Q: What surface does the binder cover on the target, the Aphanomyces protein Aste57867_17993?

A: Mostly a helical stretch, where exposed methionines, leucines and a phenylalanine lie among charged and polar side chains, with acidic loops nearby. All structures and binding outcomes here are computed, with no measured affinities behind them.

Q: Here is the target: MSSSMTRFQDMHVNQDNMHLIHVAQDDMKQVTIHSTASSVVEGDSDPFTLYTLIVTCPATKTWWIIKKRYSQFYKLRQYLAKMRKACKSKTLDAILQPLMKMVFPKKSIRLDTQAMVAERKAAFDNLTATLMAIRSECVFASIQHQGNEELVLQLAHACDVIEVFLQVPDLQKKEEVRHTSMVLTSPEMTALRASFNEPHSDDDAVDENDCPICLCDLDTDEKVLHMGCGHSFHEACVMQWLELKMSCPLCRQTSICGVNK

And the starting binder, a 90-residue minibinder: MSLKEKNEKLLEEAELFLRVAQRFSHLDEAIEKATKSIKAQVEEAREIAKNPNLSPKEKKKLRRSLLSIIRQGKEALRPILDEWEESRNR

Predicted complex (target, then binder):
Amino acid sequence: MSSSMTRFQDMHVNQDNMHLIHVAQDDMKQVTIHSTASSVVEGDSDPFTLYTLIVTCPATKTWWIIKKRYSQFYKLRQYLAKMRKACKSKTLDAILQPLMKMVFPKKSIRLDTQAMVAERKAAFDNLTATLMAIRSECVFASIQHQGNEELVLQLAHACDVIEVFLQVPDLQKKEEVRHTSMVLTSPEMTALRASFNEPHSDDDAVDENDCPICLCDLDTDEKVLHMGCGHSFHEACVMQWLELKMSCPLCRQTSICGVNK
Amino acid sequence: MSLKEKNEKLLEEAELFLRVAQRFSHLDEAIEKATKSIKAQVEEAREIAKNPNLSPKEKKKLRRSLLSIIRQGKEALRPILDEWEESRNR
Repeated sequence: MSSSMTRFQDMHVNQDNMHLIHVAQDDMKQVTIHSTASSVVEGDSDPFTLYTLIVTCPATKTWWIIKKRYSQFYKLRQYLAKMRKACKSKTLDAILQPLMKMVFPKKSIRLDTQAMVAERKAAFDNLTATLMAIRSECVFASIQHQGNEELVLQLAHACDVIEVFLQVPDLQKKEEVRHTSMVLTSPEMTALRASFNEPHSDDDAVDENDCPICLCDLDTDEKVLHMGCGHSFHEACVMQWLELKMSCPLCRQTSICGVNK
Repeated sequence: MSLKEKNEKLLEEAELFLRVAQRFSHLDEAIEKATKSIKAQVEEAREIAKNPNLSPKEKKKLRRSLLSIIRQGKEALRPILDEWEESRNR
């Protein structure tokens, strides 16, 4: 399974542009969650509430759907809590802290009430947004701490677990890289635009003393072949032509000899 | 401005196109292909430019190579520039 971190390897991040990576990752935190709750019956089991969450990310101009029930949110939170307790890194501990500080809806052995569903729906909206923010922080921290292999692996694992839970589509992942690349390149875009508008004079049209093939001077120290028709070329430039055709490349007169100067 | 100084400016411009293209290469097959070709040509041009004693013929050849690199970069990155311009107008 590919790591979320490998998507950013070729971006040429350094001390001068690290803040732009942070800006791009902060943009990814700005998600909007819209959710609904519905009662679902599977076979002979008691009904359970299924939460359908639409995640919208303005920075990437994408959206996707997450379908989860209470126990899935609960198990994810438990798993990440264990990861936080097991880690030795203050970086990962701090990144996961907001998740642990959130109020999480209590378990219930009774069927869900309308008030409980409303409370859980609001909590899961907040949890989903927090998980997206944590994912973005993991990406930034992994780039920031590239030399620390153990930390990068831990951050990658946390990021991968969250991506699977949130059902982050390949489209969102691709658009995140595109957005990050655009933000990172923004300071250079003015220079790039100027280059597009700047005419380059290509006024080195062939003059009398240039080799017609390479467009370089004939009066250098390279060997020159003077054709019987009067045209001249560097030996190295015209040799491939002469191997195929016994003629001048310019005027096509048959010429298999000439005078060297 | 000397041809050596002109070539140095063109190399800086070609390097700019390569840097930008590399950041987008994994997102677009056309940019990826262009980046690979441009990178090889820039590396060759960079090595040639290190020689302070290039003949006038070698300087002209380097100039033509650098202009070709820049043209390739412009073709590959036009959509990226257009997208960036569009985002500024929002």

The first design changes binder Glu13 to Arg and Leu16 to Met. Glu13 hydrogen-bonds to target Ser195 and His200 and sits near Glu198, while Leu16 rests against target Glu188, Ala191 and Leu192. Does the pair leave predicted binding unchanged?

A: No, it goes down, so the starting binder stays. Arg13 forms a salt bridge with target Glu198 but loses His200, and Met16 loses Glu188. Those losses may outweigh the better charge match, though neither edit can be blamed individually.

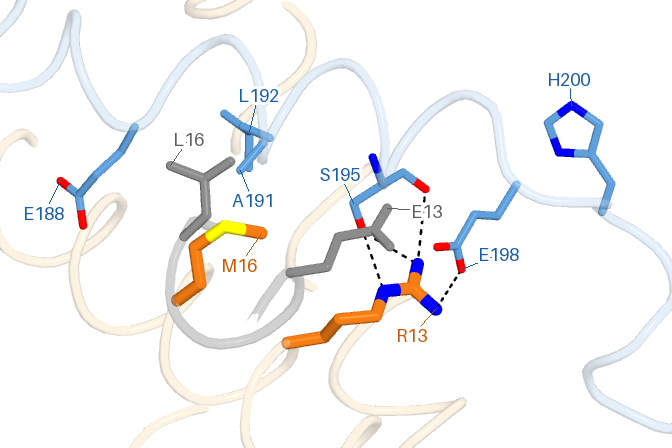
Binder Glu13 to Arg and Leu16 to Met near target Glu188, Ala191, Leu192, Ser195, Glu198 and His200, with old side chains gray, new ones orange and target residues blue. These views use one predicted model apiece and draw its polar contacts as dashes; the text goes by what most predictions agree on, which may be fewer bonds.

Q: Binder Lys61 has no stable contact with the target. Is the Lys61 to Ile design predicted to bind more strongly?

A: No, it appears comparable and is not kept. Ile61 makes no lasting contact either, which probably explains the indifference.

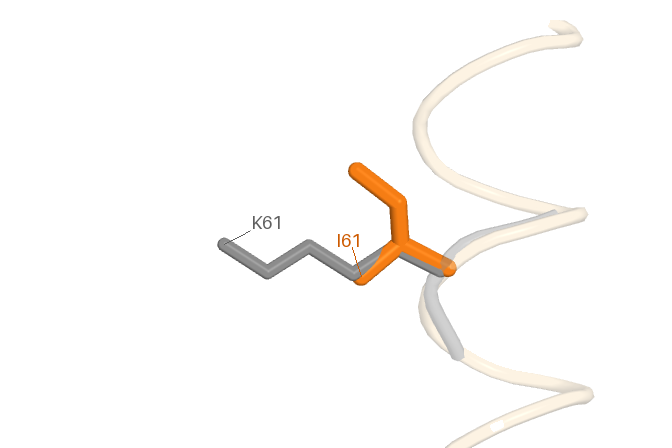
Binder Lys61 to Ile, with the old binder laid onto the new pose and no target residue close enough to draw.

Q: Binder Phe24 lies against target Ser181, Met182 and Thr185. Is Phe24 to Asp harmful or helpful to the modelled complex?

A: Harmful, so it is dropped. Asp24 holds none of those contacts, and the binder shifts. A short, charged side chain is probably a poor substitute for a ring covering this partly nonpolar patch.

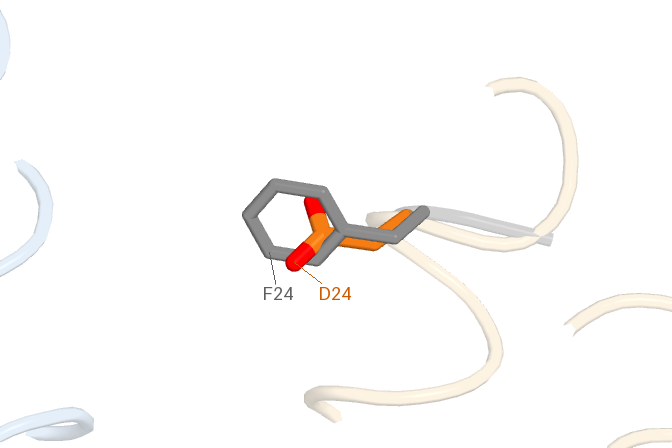
Binder Phe24 to Asp, with the old binder laid onto the new pose and no target residue within drawing range.

Q: Binder Arg19 forms a salt bridge with target Glu188. Does predicted binding survive Arg19 to Lys intact?

A: Yes, intact but no better, so Arg19 stays. Lysine keeps the bridge and leans against Glu188, suggesting that either positive side chain serves.

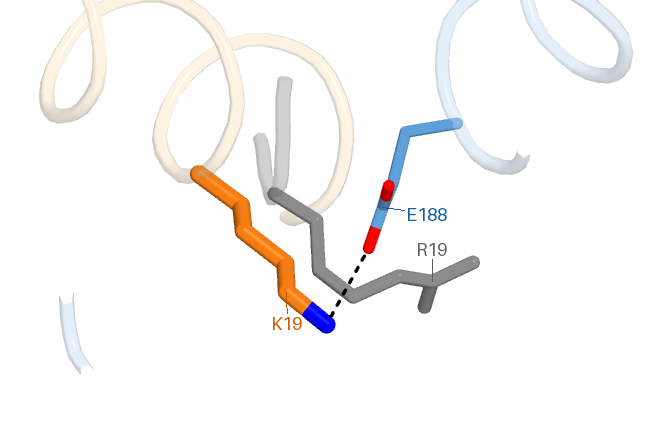
Binder Arg19 to Lys beside target Glu188.

Q: Binder Lys57 only grazes target Cys216. Is Lys57 to Glu a predicted gain, a loss or neutral?

A: Neutral, and it is set aside. Glu57 has no persistent partner, so this position seems too peripheral for a charge reversal to matter.

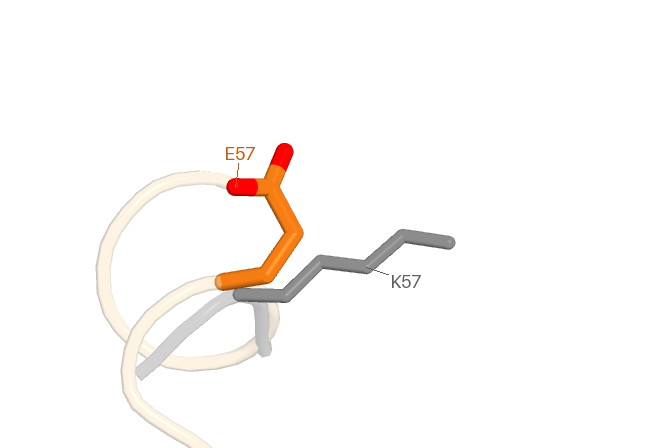
Binder Lys57 to Glu, with the old binder laid onto the new pose and no target residue near enough to show.

Q: Next, binder Phe24 to Tyr comes with Lys57 to Ala, at the positions touching target Ser181, Met182 and Thr185 and grazing Cys216, respectively. Before I order it, is it expected to hurt binding?

A: Yes, predicted binding suffers badly, and both edits are discarded. Tyr24 hydrogen-bonds to target Thr185 and the backbone of Ser181 and Met182, but loses its packing against Met182, while binder Arg23 loses its hydrogen bond to Thr185. Ala57 has no stable contact. Since position 57 tolerates glutamate, the hydroxyl crowding a snug site is the likelier cause, though Tyr24 is not tested alone.

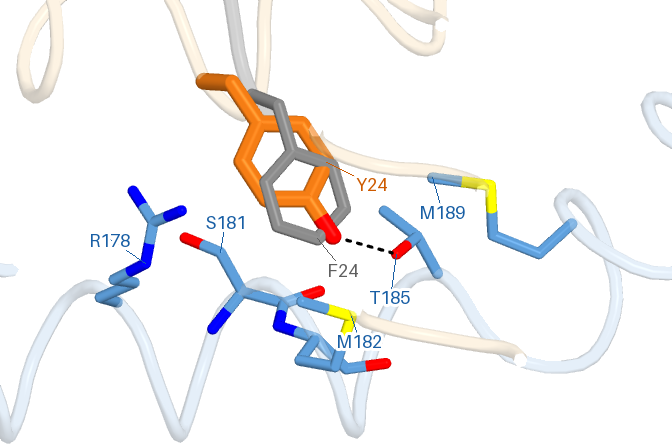
Binder Phe24 to Tyr among target Arg178, Ser181, Met182, Thr185 and Met189.

Q: Binder Leu27 sits against target Val177 and Arg178. Does Leu27 to Phe leave predicted binding unchanged?

A: No, it goes up, making this the best design so far. Phe27 touches the same residues, so its own contacts do not explain the gain. Small adjustments elsewhere may contribute, as binder Leu81 now reaches target Met189 and binder Trp84 reaches Thr190.

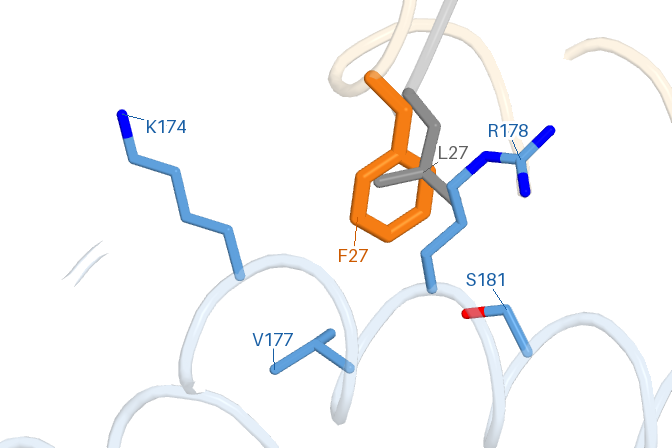
Binder Leu27 to Phe near target Lys174, Val177, Arg178 and Ser181.

Q: On that design, binder Glu13 hydrogen-bonds to target Ser195, and Leu81 contacts target Met189 and Phe196. With Glu13 to Lys and Leu81 to Tyr, is it predicted to bind more strongly?

A: Yes, it appears to, and both edits join the best design so far. The binder shifts. Lys13 keeps the Ser195 bond, lies against target Leu192 and forms a salt bridge with Asp202. Tyr81 spans target Met189, Arg193, Phe196 and Asn197, hydrogen-bonding to the last. A positive charge near an acidic loop and broader coverage by a ring are both plausible reasons, but the credit cannot be divided.

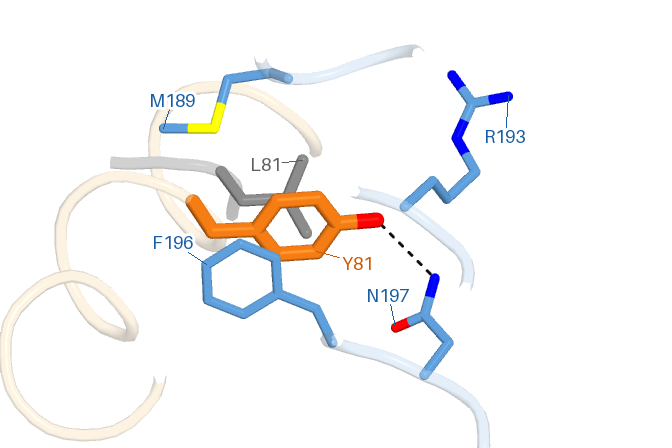
Binder Leu81 to Tyr against target Met189, Arg193, Phe196 and Asn197.

Q: Binder Met1 and Leu10 just brush target Asp217 and Asp202, respectively. Are Met1 to Gly and Leu10 to Tyr together harmful or helpful?

A: Neither; the prediction is roughly neutral, and they are not kept. Neither new residue settles against the target, and there was probably little contact to lose.

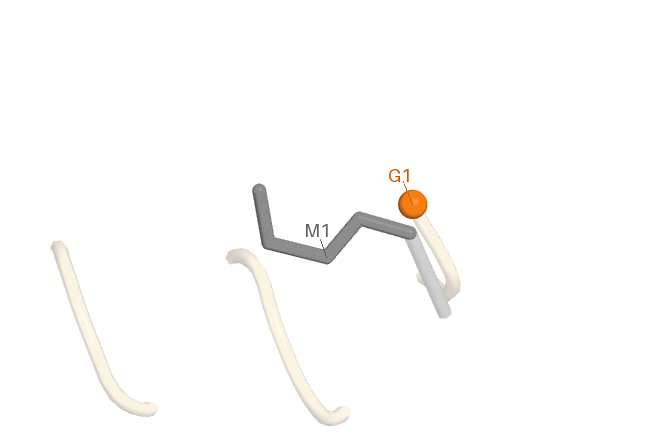
Binder Met1 to Gly, with the old binder laid onto the new pose and no target residue close enough to draw.

Q: Binder Ser2 skims target Asp217, and Lys6 forms a salt bridge with target Asp210. Does predicted binding survive Ser2 to Glu with Lys6 to His?

A: Yes, intact, though the best design so far stays. Glu2 has no lasting partner, and His6 trades the bridge for a hydrogen bond to target Asp203, perhaps an even exchange.

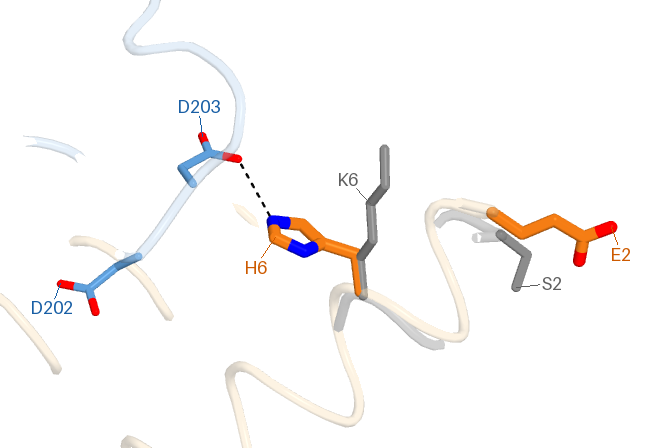
Binder Ser2 to Glu and Lys6 to His near target Asp202 and Asp203, with the old binder laid onto the new pose.

Q: Binder Leu16 now contacts target Glu188 and Leu192. Is Leu16 to Met alone a predicted gain, a loss or neutral?

A: A gain, giving a new best design so far. Met16 adds target Ala191, and binder Arg19 recovers a salt bridge with Glu188 that had lapsed. The flexible side chain may fit this stretch more closely. The earlier setback with Met16 could therefore reflect Arg13 or the different surroundings.

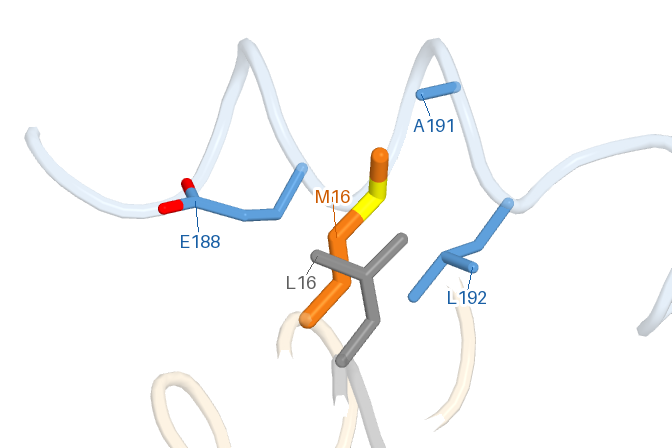
Binder Leu16 to Met beside target Glu188, Ala191 and Leu192.

Q: Binder Tyr81 covers target Met189, Arg193, Phe196 and Asn197, with a hydrogen bond to Asn197. Before I order Tyr81 to Phe, is it expected to hurt binding?

A: No, it is essentially neutral in the prediction, and Tyr81 stays. Phe81 keeps the packing without the hydrogen bond, so the hydroxyl appears dispensable.

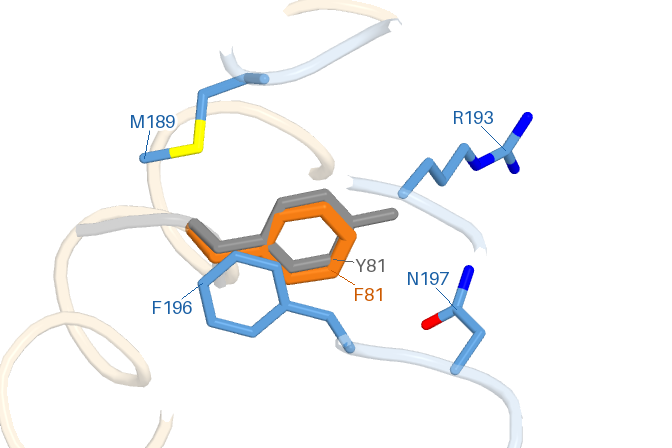
Binder Tyr81 to Phe against target Met189, Arg193, Phe196 and Asn197.

Q: Binder Phe17 nestles against target Leu192 and Phe196. Does Phe17 to Asn leave predicted binding unchanged?

A: No, it falls sharply, and the edit is dropped. Asn17 hardly reaches Leu192 and loses Phe196, while binder Lys13 loses its hold on target Leu192 and Ser195. A small polar side chain probably leaves this hydrophobic patch poorly covered.

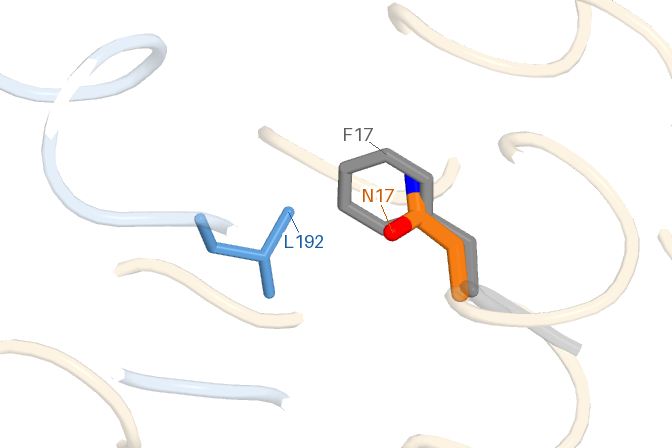
Binder Phe17 to Asn near target Leu192, with the old binder laid onto the new pose.

Q: Binder Phe27 now touches target Lys174, Val177 and Arg178. Is the Phe27 to Val design predicted to bind more strongly?

A: No, it appears comparable, so Phe27 stays. Valine reaches the same residues, which suggests that bulk alone does not explain phenylalanine's earlier advantage over leucine.

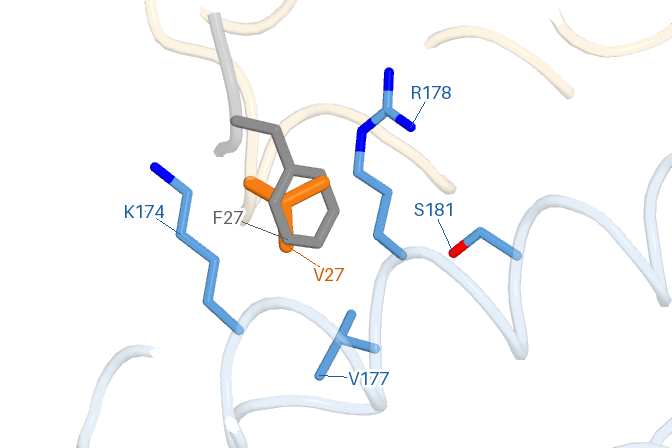
Binder Phe27 to Val near target Lys174, Val177, Arg178 and Ser181.

Q: Which design is best overall?

A: The one carrying Glu13 to Lys, Leu16 to Met, Leu27 to Phe and Leu81 to Tyr. It is predicted to bind far better than the starting binder, with a confidently modelled interface.

Its sequence is: MSLKEKNEKLLEKAEMFLRVAQRFSHFDEAIEKATKSIKAQVEEAREIAKNPNLSPKEKKKLRRSLLSIIRQGKEALRPIYDEWEESRNR

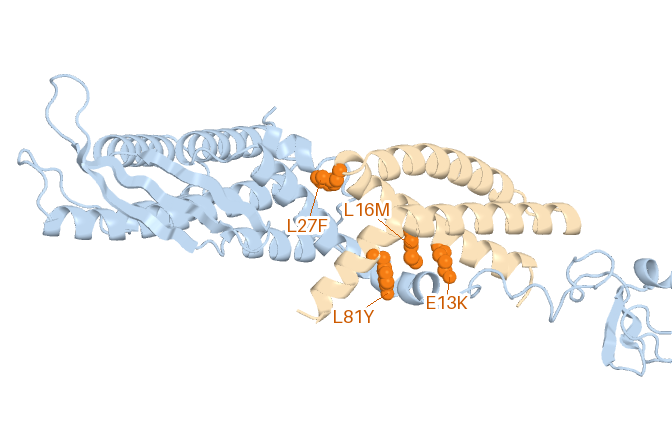
The final complex, with the target pale blue, the binder pale orange and side chains that differ from the start as orange spheres.

Q: What does this target want from a binder?

A: The predictions favor nonpolar coverage of its helical face: binder Phe17 on target Leu192 and Phe196, Phe24 on Met182 and Thr185, and Met16 beside Ala191. They accept either Tyr or Phe at binder position 81, over target Met189 and Phe196, and Phe or Val at 27, over Val177. Binder Arg23 and Trp84 also make extensive contacts, though neither is varied.

Around that core, Arg or Lys at binder position 19 pairs with target Glu188, and Lys13 with Asp202, though positive charge at 13 is no guarantee of a gain. Edits at the binder's tip and at 57 or 61 offer little. The predictions argue against small polar or charged replacements for Phe17 and Phe24, and probably against Tyr24, whose extra hydrogen bonds bring no evident benefit.